Scientist: The surface this minibinder covers is an exposed strand and the neighboring helix of an AAA+ ATPase domain-containing protein from Corynebacterium.

The target is: MVTMNRLIVFAGLPGVGKTHLARQLAATLHAVYLRIDALESPFTPFGDLRDFGYRSASNVARENLLLGHDVIIDAVNPLHCTRAIFVDLAAEMDIRLIQFECVLRDVDLHRRRVSQRHRSDPTTPNWDDAMRCACELYQQWDEDIDGKRVVVDTALG

The starting binder is: MIDETFKLSDYKSFRTELRQEPSGQLIATLRMDSKKGDFTPDELKIIKGAFKAVLTAAIKEFERQE

Predicted complex (target, then binder):
């Protein structure tokens, strides 16, 4: 018997617009909203957290899914191994997994969004740091490994 | 599936889309167009609400296809 509740995971580079979408969807569904950056930020000064934020989010998500809540994860989710944490959770609990990969193909718009966000909130990455993340840390999505996803493109005209 | 254009004013519009490519890939798209000025917080609220409906439809379609 498949449960009614869902695990919904947002992925994408900083500045592609995913956090605003994830928060709005969480409000609409009355879902538990877990933002990886929020879980990790108190510990960032203490060293390399690796996947601790993702594992912590998975643990909290498990408890809320058991209570019958939908859960939304707001993350960069850059690696096959971080993606696997949520794929494995959904399989373990025999629940539906919906994955949104947020992209922004317009490089100039992406740069403007990252830069504007950084000016408003200096805790977010600047453009150079965001591009370093993309080059070093974001693996291309592979549905055979990472599962199916819906592509979300918020290009401005 | 979904392809709607909304006029906010003479100078501002937005388009929301949910489509499926021949490969089977679901794609949700938001495009915003302004000929004059930035979108206001009230306008962004309307736009985000409309795109939220697209994401909700995408969830339903994704679940139907699985």
């Amino acid at each position: 018997m498949v449960t009614m509740n869902r695990l919904i995971v947002f992925a994408g580079l900083p500045g592609v617009g995913k956090t605003h979408l994830a928060r709005q969807l969480a409000a609409t569904l009355h879902a538990v909203y877990l933002r990886i950056d929020a879980l990790e930020s108190p510990f960032t000064p203490f060293g390399d957290l690796r996947d601790f934020g993702y594992r912590s989010a998975s643990n909290v998500a498990r408890e809320n899914l058991l209570l019958g809540h939908d859960v939304i994860i707001d993350a960069v989710n850059p690696l096959h191994c971080t993606r696997a944490i949520f794929v494995d959770l959904a399989a373990e609990m025999d629940i539906r997994l919906i994955q949104f990969e947020c992209v922004l193909r317009d490089v100039d718009l992406h740069r403007r969004r990252v830069s504007q966000r950084h000016r408003s909130d200096p805790t977010t990455p600047n453009w150079d740091d965001a591009m370093r993340c993309a080059c070093e840390l974001y693996q291309q999505w592979d549905e055979d490994i990472d599962g199916k996803r819906v592509v979300v493109d918020t290009a401005l005209g | 599936m979904i392809d709607e254009t909304f006029k906010l004013s003479d100078y501002k519009s937005f388009r929301t889309e949910l489509r499926q490519e021949p490969s089977g890939q679901l794609i949700a798209t938001l495009r915003m167009d302004s000929k004059k000025g930035d979108f206001t917080p009230d306008e962004l609220k309307i736009i985000k609400g409309a795109f939220k409906a697209v994401l909700t439809a995408a969830i339903k379609e994704f679940e139907r296809q699985e």

How do they meet?

Colleague: The binder's third strand pairs with the target's backbone from V151 to A155, while its helix lies across target residues including L21, L25, I98 and F100. All structures and outcomes here come from calculation, with no experimental measurement. Each trial edits the best binder so far, called the reference.

Scientist: Trial 1 changes the binder's T to I at position 16 and F to Y at position 62. What happens?

Colleague: The pair is predicted to be tolerated, and the reference stays. Y62 keeps the old ring's contacts and adds hydrogen bonds to the target backbone at L97 and K148, without evident benefit. Position 16 remains off the interface.

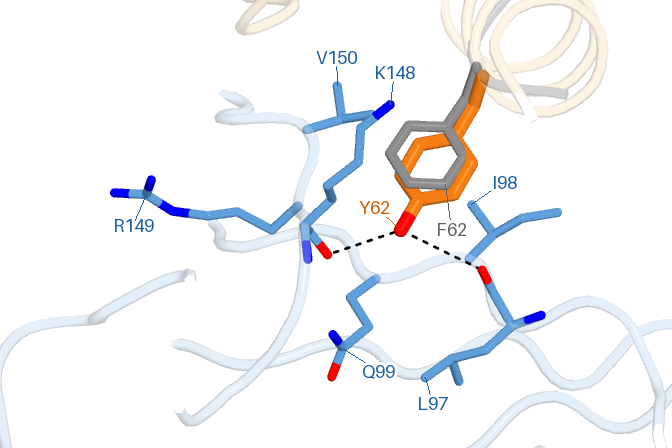
F to Y at position 62, with the old side chain gray, the new one orange, and target residues including L97, I98 and K148 blue. Here and below, any dashes link polar atoms that lie close in one sampled model; the text counts only contacts that most of the models share.

Scientist: And trial 2, M to V at position 32 with A to G at position 58?

Colleague: That is a poorer predicted binder. V32 still meets the target's L156, but G58 loses alanine's light contact with target F100 and V150. Glycine may also loosen the helix, though neither edit is isolated.

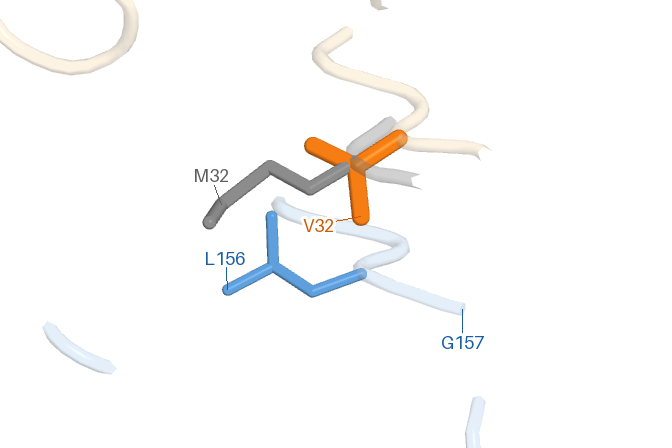
M to V at position 32, beside target L156 and G157.

Scientist: Trial 3 has F to V at position 51 and I to V at position 59.

Colleague: It is level by the score, so neither is kept. V51 trades target L21, V152 and T154 for Q24, while V59 keeps F100 and trades L25 and I98 for R6. The binder's L30 and L55 now reach L21 and L25, which may compensate.

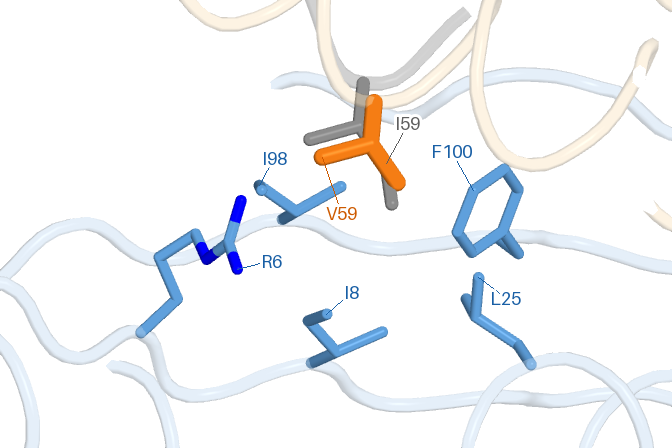
I to V at position 59, among target R6, L25, I98 and F100.

Scientist: What about trial 4, L to R at position 26 and K to E at position 52?

Colleague: They are predicted to be tolerated, leaving the reference unchanged. R26 preserves the contact with target V150 and the backbone bond to V151. E52, like lysine, hydrogen bonds to target T28, and also bonds to Q24.

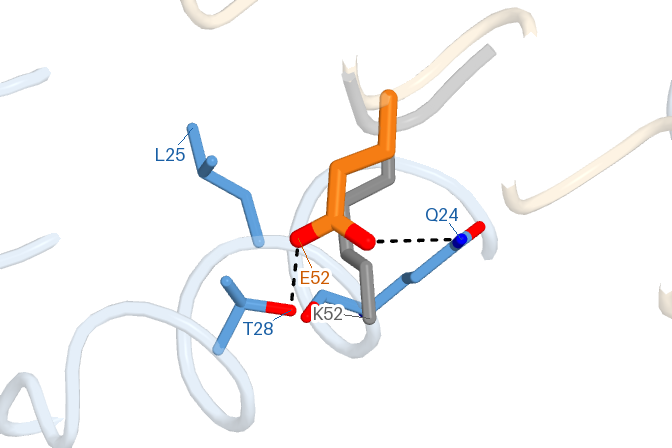
K to E at position 52, near target Q24 and T28.

Scientist: Trial 5 is L to I at position 26 with R to L at position 31.

Colleague: The calculation disfavors it. I26 keeps leucine's contacts and L31 gains the target's A155, while the binder's F51 loses target V152. These shifts give no clear explanation.

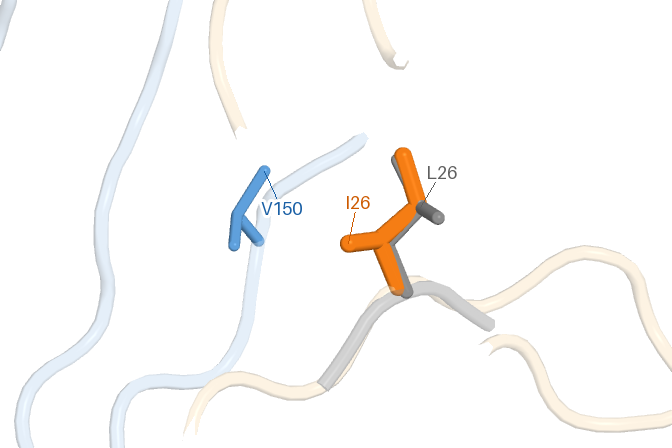
L to I at position 26, beside target V150.

Scientist: How does trial 6 fare, with K to D at position 45 and T to V at position 56?

Colleague: It is superior by the score and becomes the reference. The contacts do not show why: before and after, position 45 has no stable partner and position 56 only grazes target L25. Valine may suit that nonpolar neighborhood better.

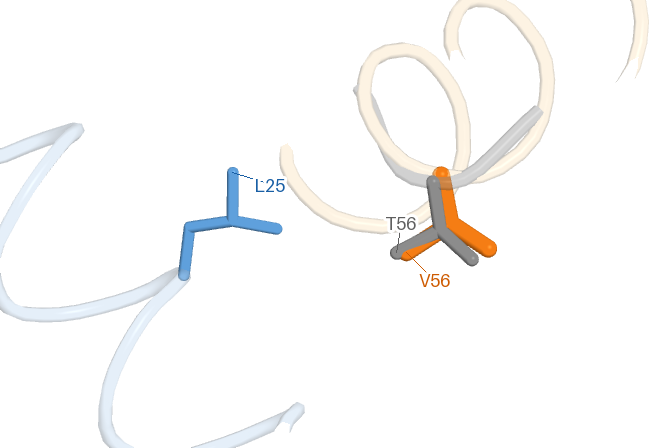
T to V at position 56, near target L25.

Scientist: Trial 7 makes K to A at position 52 and F to V at position 62.

Colleague: This is predicted to be advantageous, and both edits carry forward. A52 retains target Q24 but gives up T28, and V62 retains only I98. Meanwhile the binder's L55 gains target F10 and L25, and its E66 replaces its E63 in a salt bridge with target R96. Smaller side chains may let the helix settle more snugly.

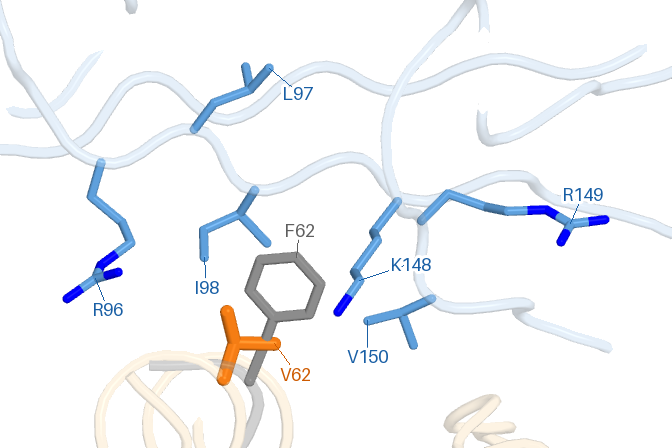
F to V at position 62, near target I98, K148 and V150.

Scientist: And trial 8, A to V at position 28 with I to E at position 59?

Colleague: That is predicted to be severely damaging. V28 keeps the strand pairing and adds target V152. E59 loses target F100 and forms a salt bridge with R6, while the binder's E63 loses its own. Placing a charge in this largely hydrophobic patch probably costs more than the bridge returns, although V28 could contribute.

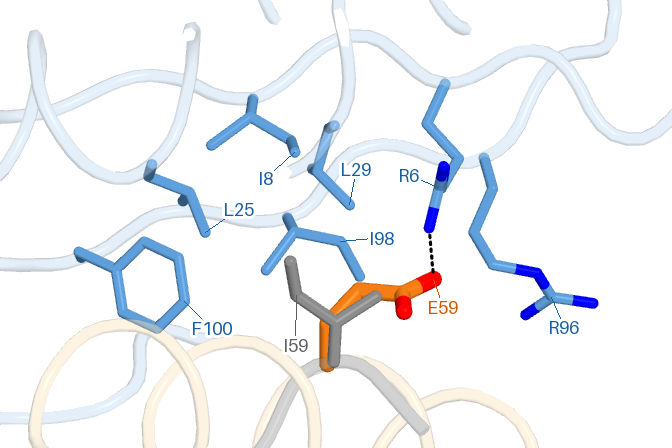
I to E at position 59, among target R6, I98 and F100.

Scientist: Trial 9 has E to T at position 17 and E to Q at position 66.

Colleague: The calculation is indifferent, so the reference stands. Position 17 stays clear of the target. Neutral Q66 loses the salt bridge to target R96, but the binder's E63 takes it up, perhaps covering the loss.

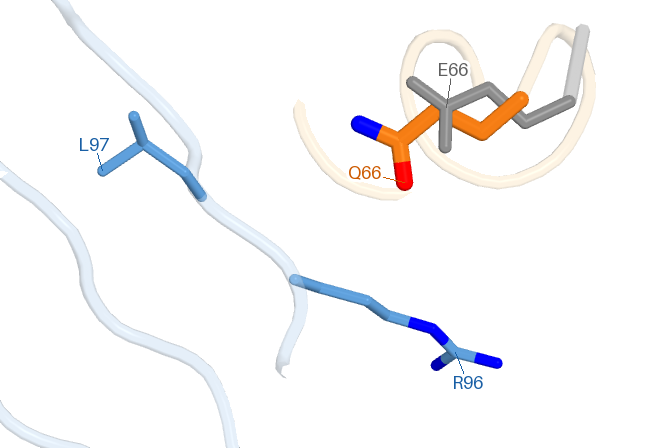
E to Q at position 66, beside target R96 and L97.

Scientist: What of trial 10, F to I at position 51 and A to F at position 58?

Colleague: It is a far poorer predicted binder. I51 keeps target L21 but loses V152. F58 presses against target F100, while the binder's L55 loses both F10 and F100. Since valine at 51 is tolerated in trial 3, crowding by the new ring is a plausible cause.

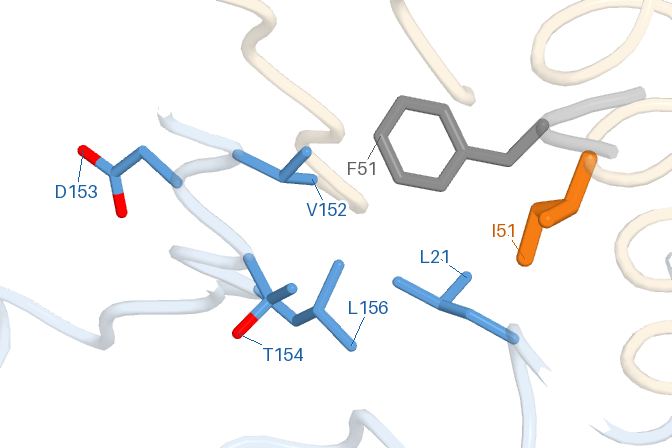
F to I at position 51, near target L21 and V152.

Scientist: Trial 11 pairs Q to K at position 20 with E to Q at position 66.

Colleague: It is about equal by the score and is not kept. Position 20 has no lasting target contact, and Q66 again only brushes target R96 and L97, suggesting that its charge is dispensable.

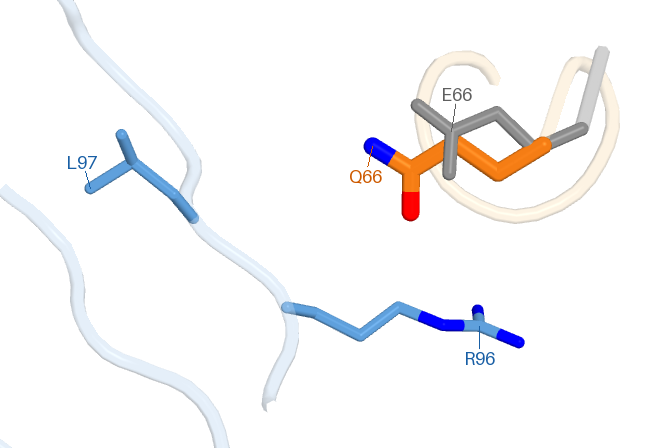
E to Q at position 66, with target R96 and L97.

Scientist: And trial 12, R to Y at position 31 with I to M at position 59?

Colleague: The calculation strongly disfavors it. In the reference, R31 forms a salt bridge with target D153, and I59 rests against target R6, I98 and F100. The variant cannot be placed reliably on the target, so its contacts offer no explanation.

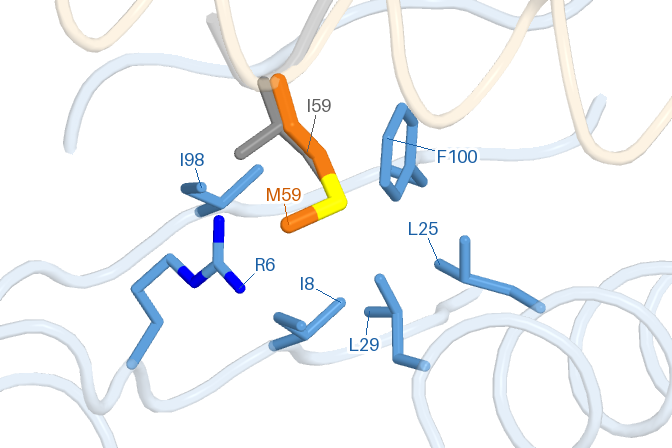
I to M at position 59, with target R6, I98 and F100.

Scientist: Trial 13 is T to I at position 29 and K to Y at position 48.

Colleague: It is inferior by the score. I29 loses threonine's faint contact with target D153, and Y48 keeps target H20 and Q24 but loses L156. The whole binder also sits differently, which makes blame hard to assign.

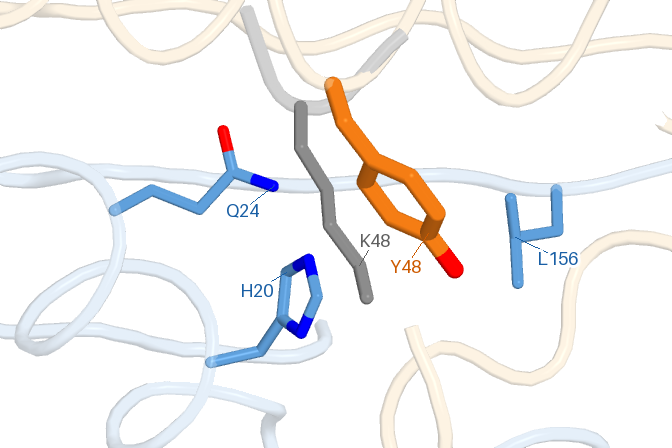
K to Y at position 48, near target H20, Q24 and L156.

Scientist: Trial 14 combines K to Y at position 48 with A to K at position 53.

Colleague: This is a better predicted binder and becomes the reference. Y48 lies against target H20 and L21, leaving Q24 and L156, while K53 has no stable partner. The binder's D45 gains a hydrogen bond to H20, and its A52 and R31 reach target L25 and A155, respectively. A ring plausibly suits that histidine and leucine surface, but trial 13 suggests that the accompanying edit matters.

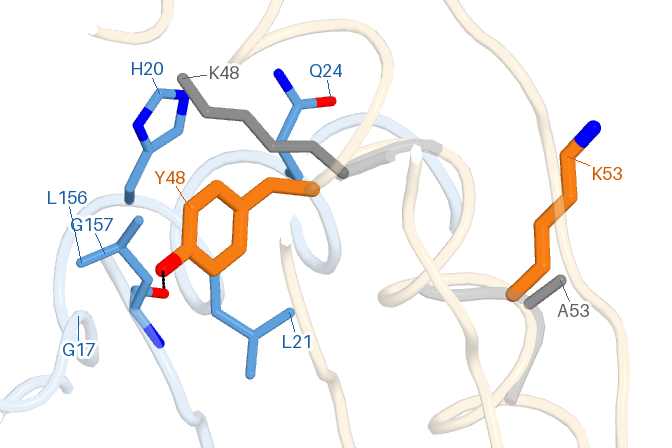
K to Y at position 48 and A to K at position 53, with target H20, L21 and Q24.

Scientist: What about trial 15, I to V at position 27 and I to Y at position 46?

Colleague: The pair is predicted to be tolerated, without replacing the reference. Valine, also branched and suited to strands, still touches target V151. Position 46 stays off the interface.

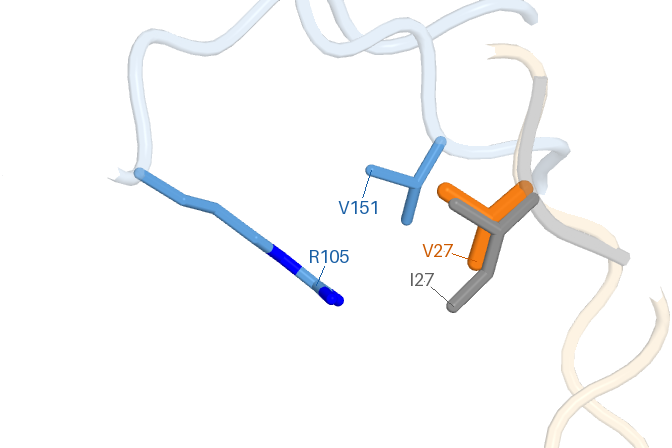
I to V at position 27, near target R105 and V151.

Scientist: Trial 16 makes Q to W at position 25 and Y to L at position 48.

Colleague: That is predicted to be damaging. W25 only skims the target, losing glutamine's hydrogen bonds to the backbone and side chain of R149. L48 keeps target H20 but exchanges L21 for Q24. Either change could be responsible.

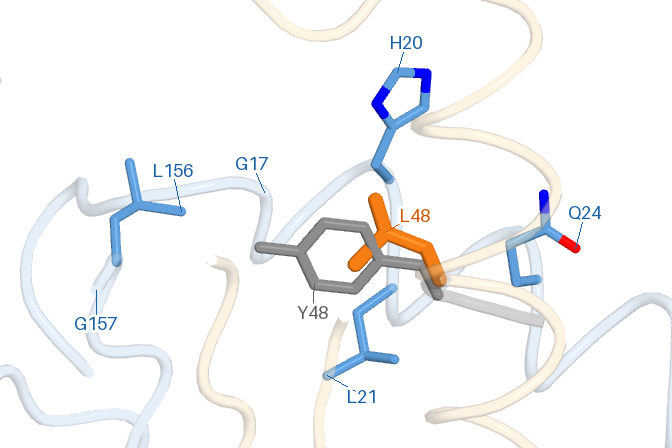
Y to L at position 48, near target H20, L21 and Q24.

Scientist: And trial 17, M to H at position 32 with D to K at position 38?

Colleague: It ties by the score, and the reference holds. H32 meets target L156 as methionine does, while K38 loses only a marginal contact with target Q116.

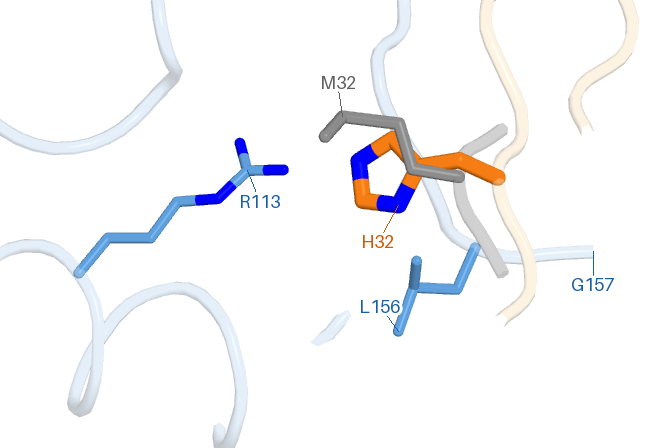
M to H at position 32, near target R113 and L156.

Scientist: Which design ranks highest overall?

Colleague: The one from trial 14, which also carries the edits of trials 6 and 7 and is a far better predicted binder than the start.

Its sequence is: MIDETFKLSDYKSFRTELRQEPSGQLIATLRMDSKKGDFTPDELDIIYGAFAKVLVAAIKEVERQE

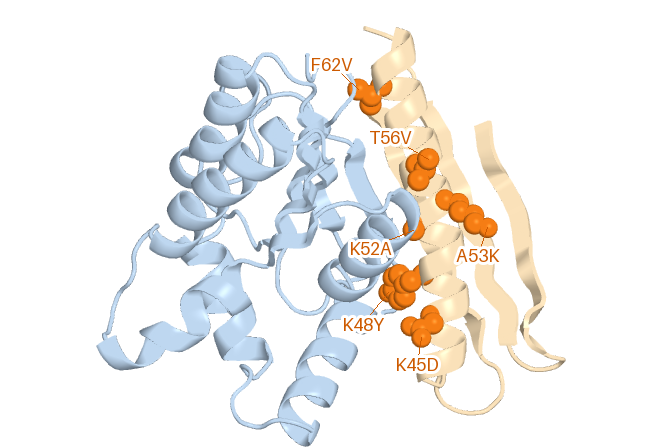
The final complex, with the target pale blue, the binder pale orange, and side chains that differ from the start as orange spheres.

Scientist: So what does this target want from a binder?

Colleague: The predictions favor a strand whose positions 26, 28 and 30 pair with the target backbone at V151, D153 and A155, with the binder's Q25 hydrogen bonding to R149. On the binder's helix, they favor hydrophobic side chains at 51, 55 and 59 covering target L21, L25, I98 and F100, flanked by small ones at 52, 58 and 62. At the edges, the best design sets Y48 and D45 against target H20, and acidic residues near target R6 and R96.

The disfavored variants suggest avoiding glutamate or methionine at 59, glycine or a large ring at 58, and tryptophan at 25. Each comes paired with another edit, so those cautions remain inferences.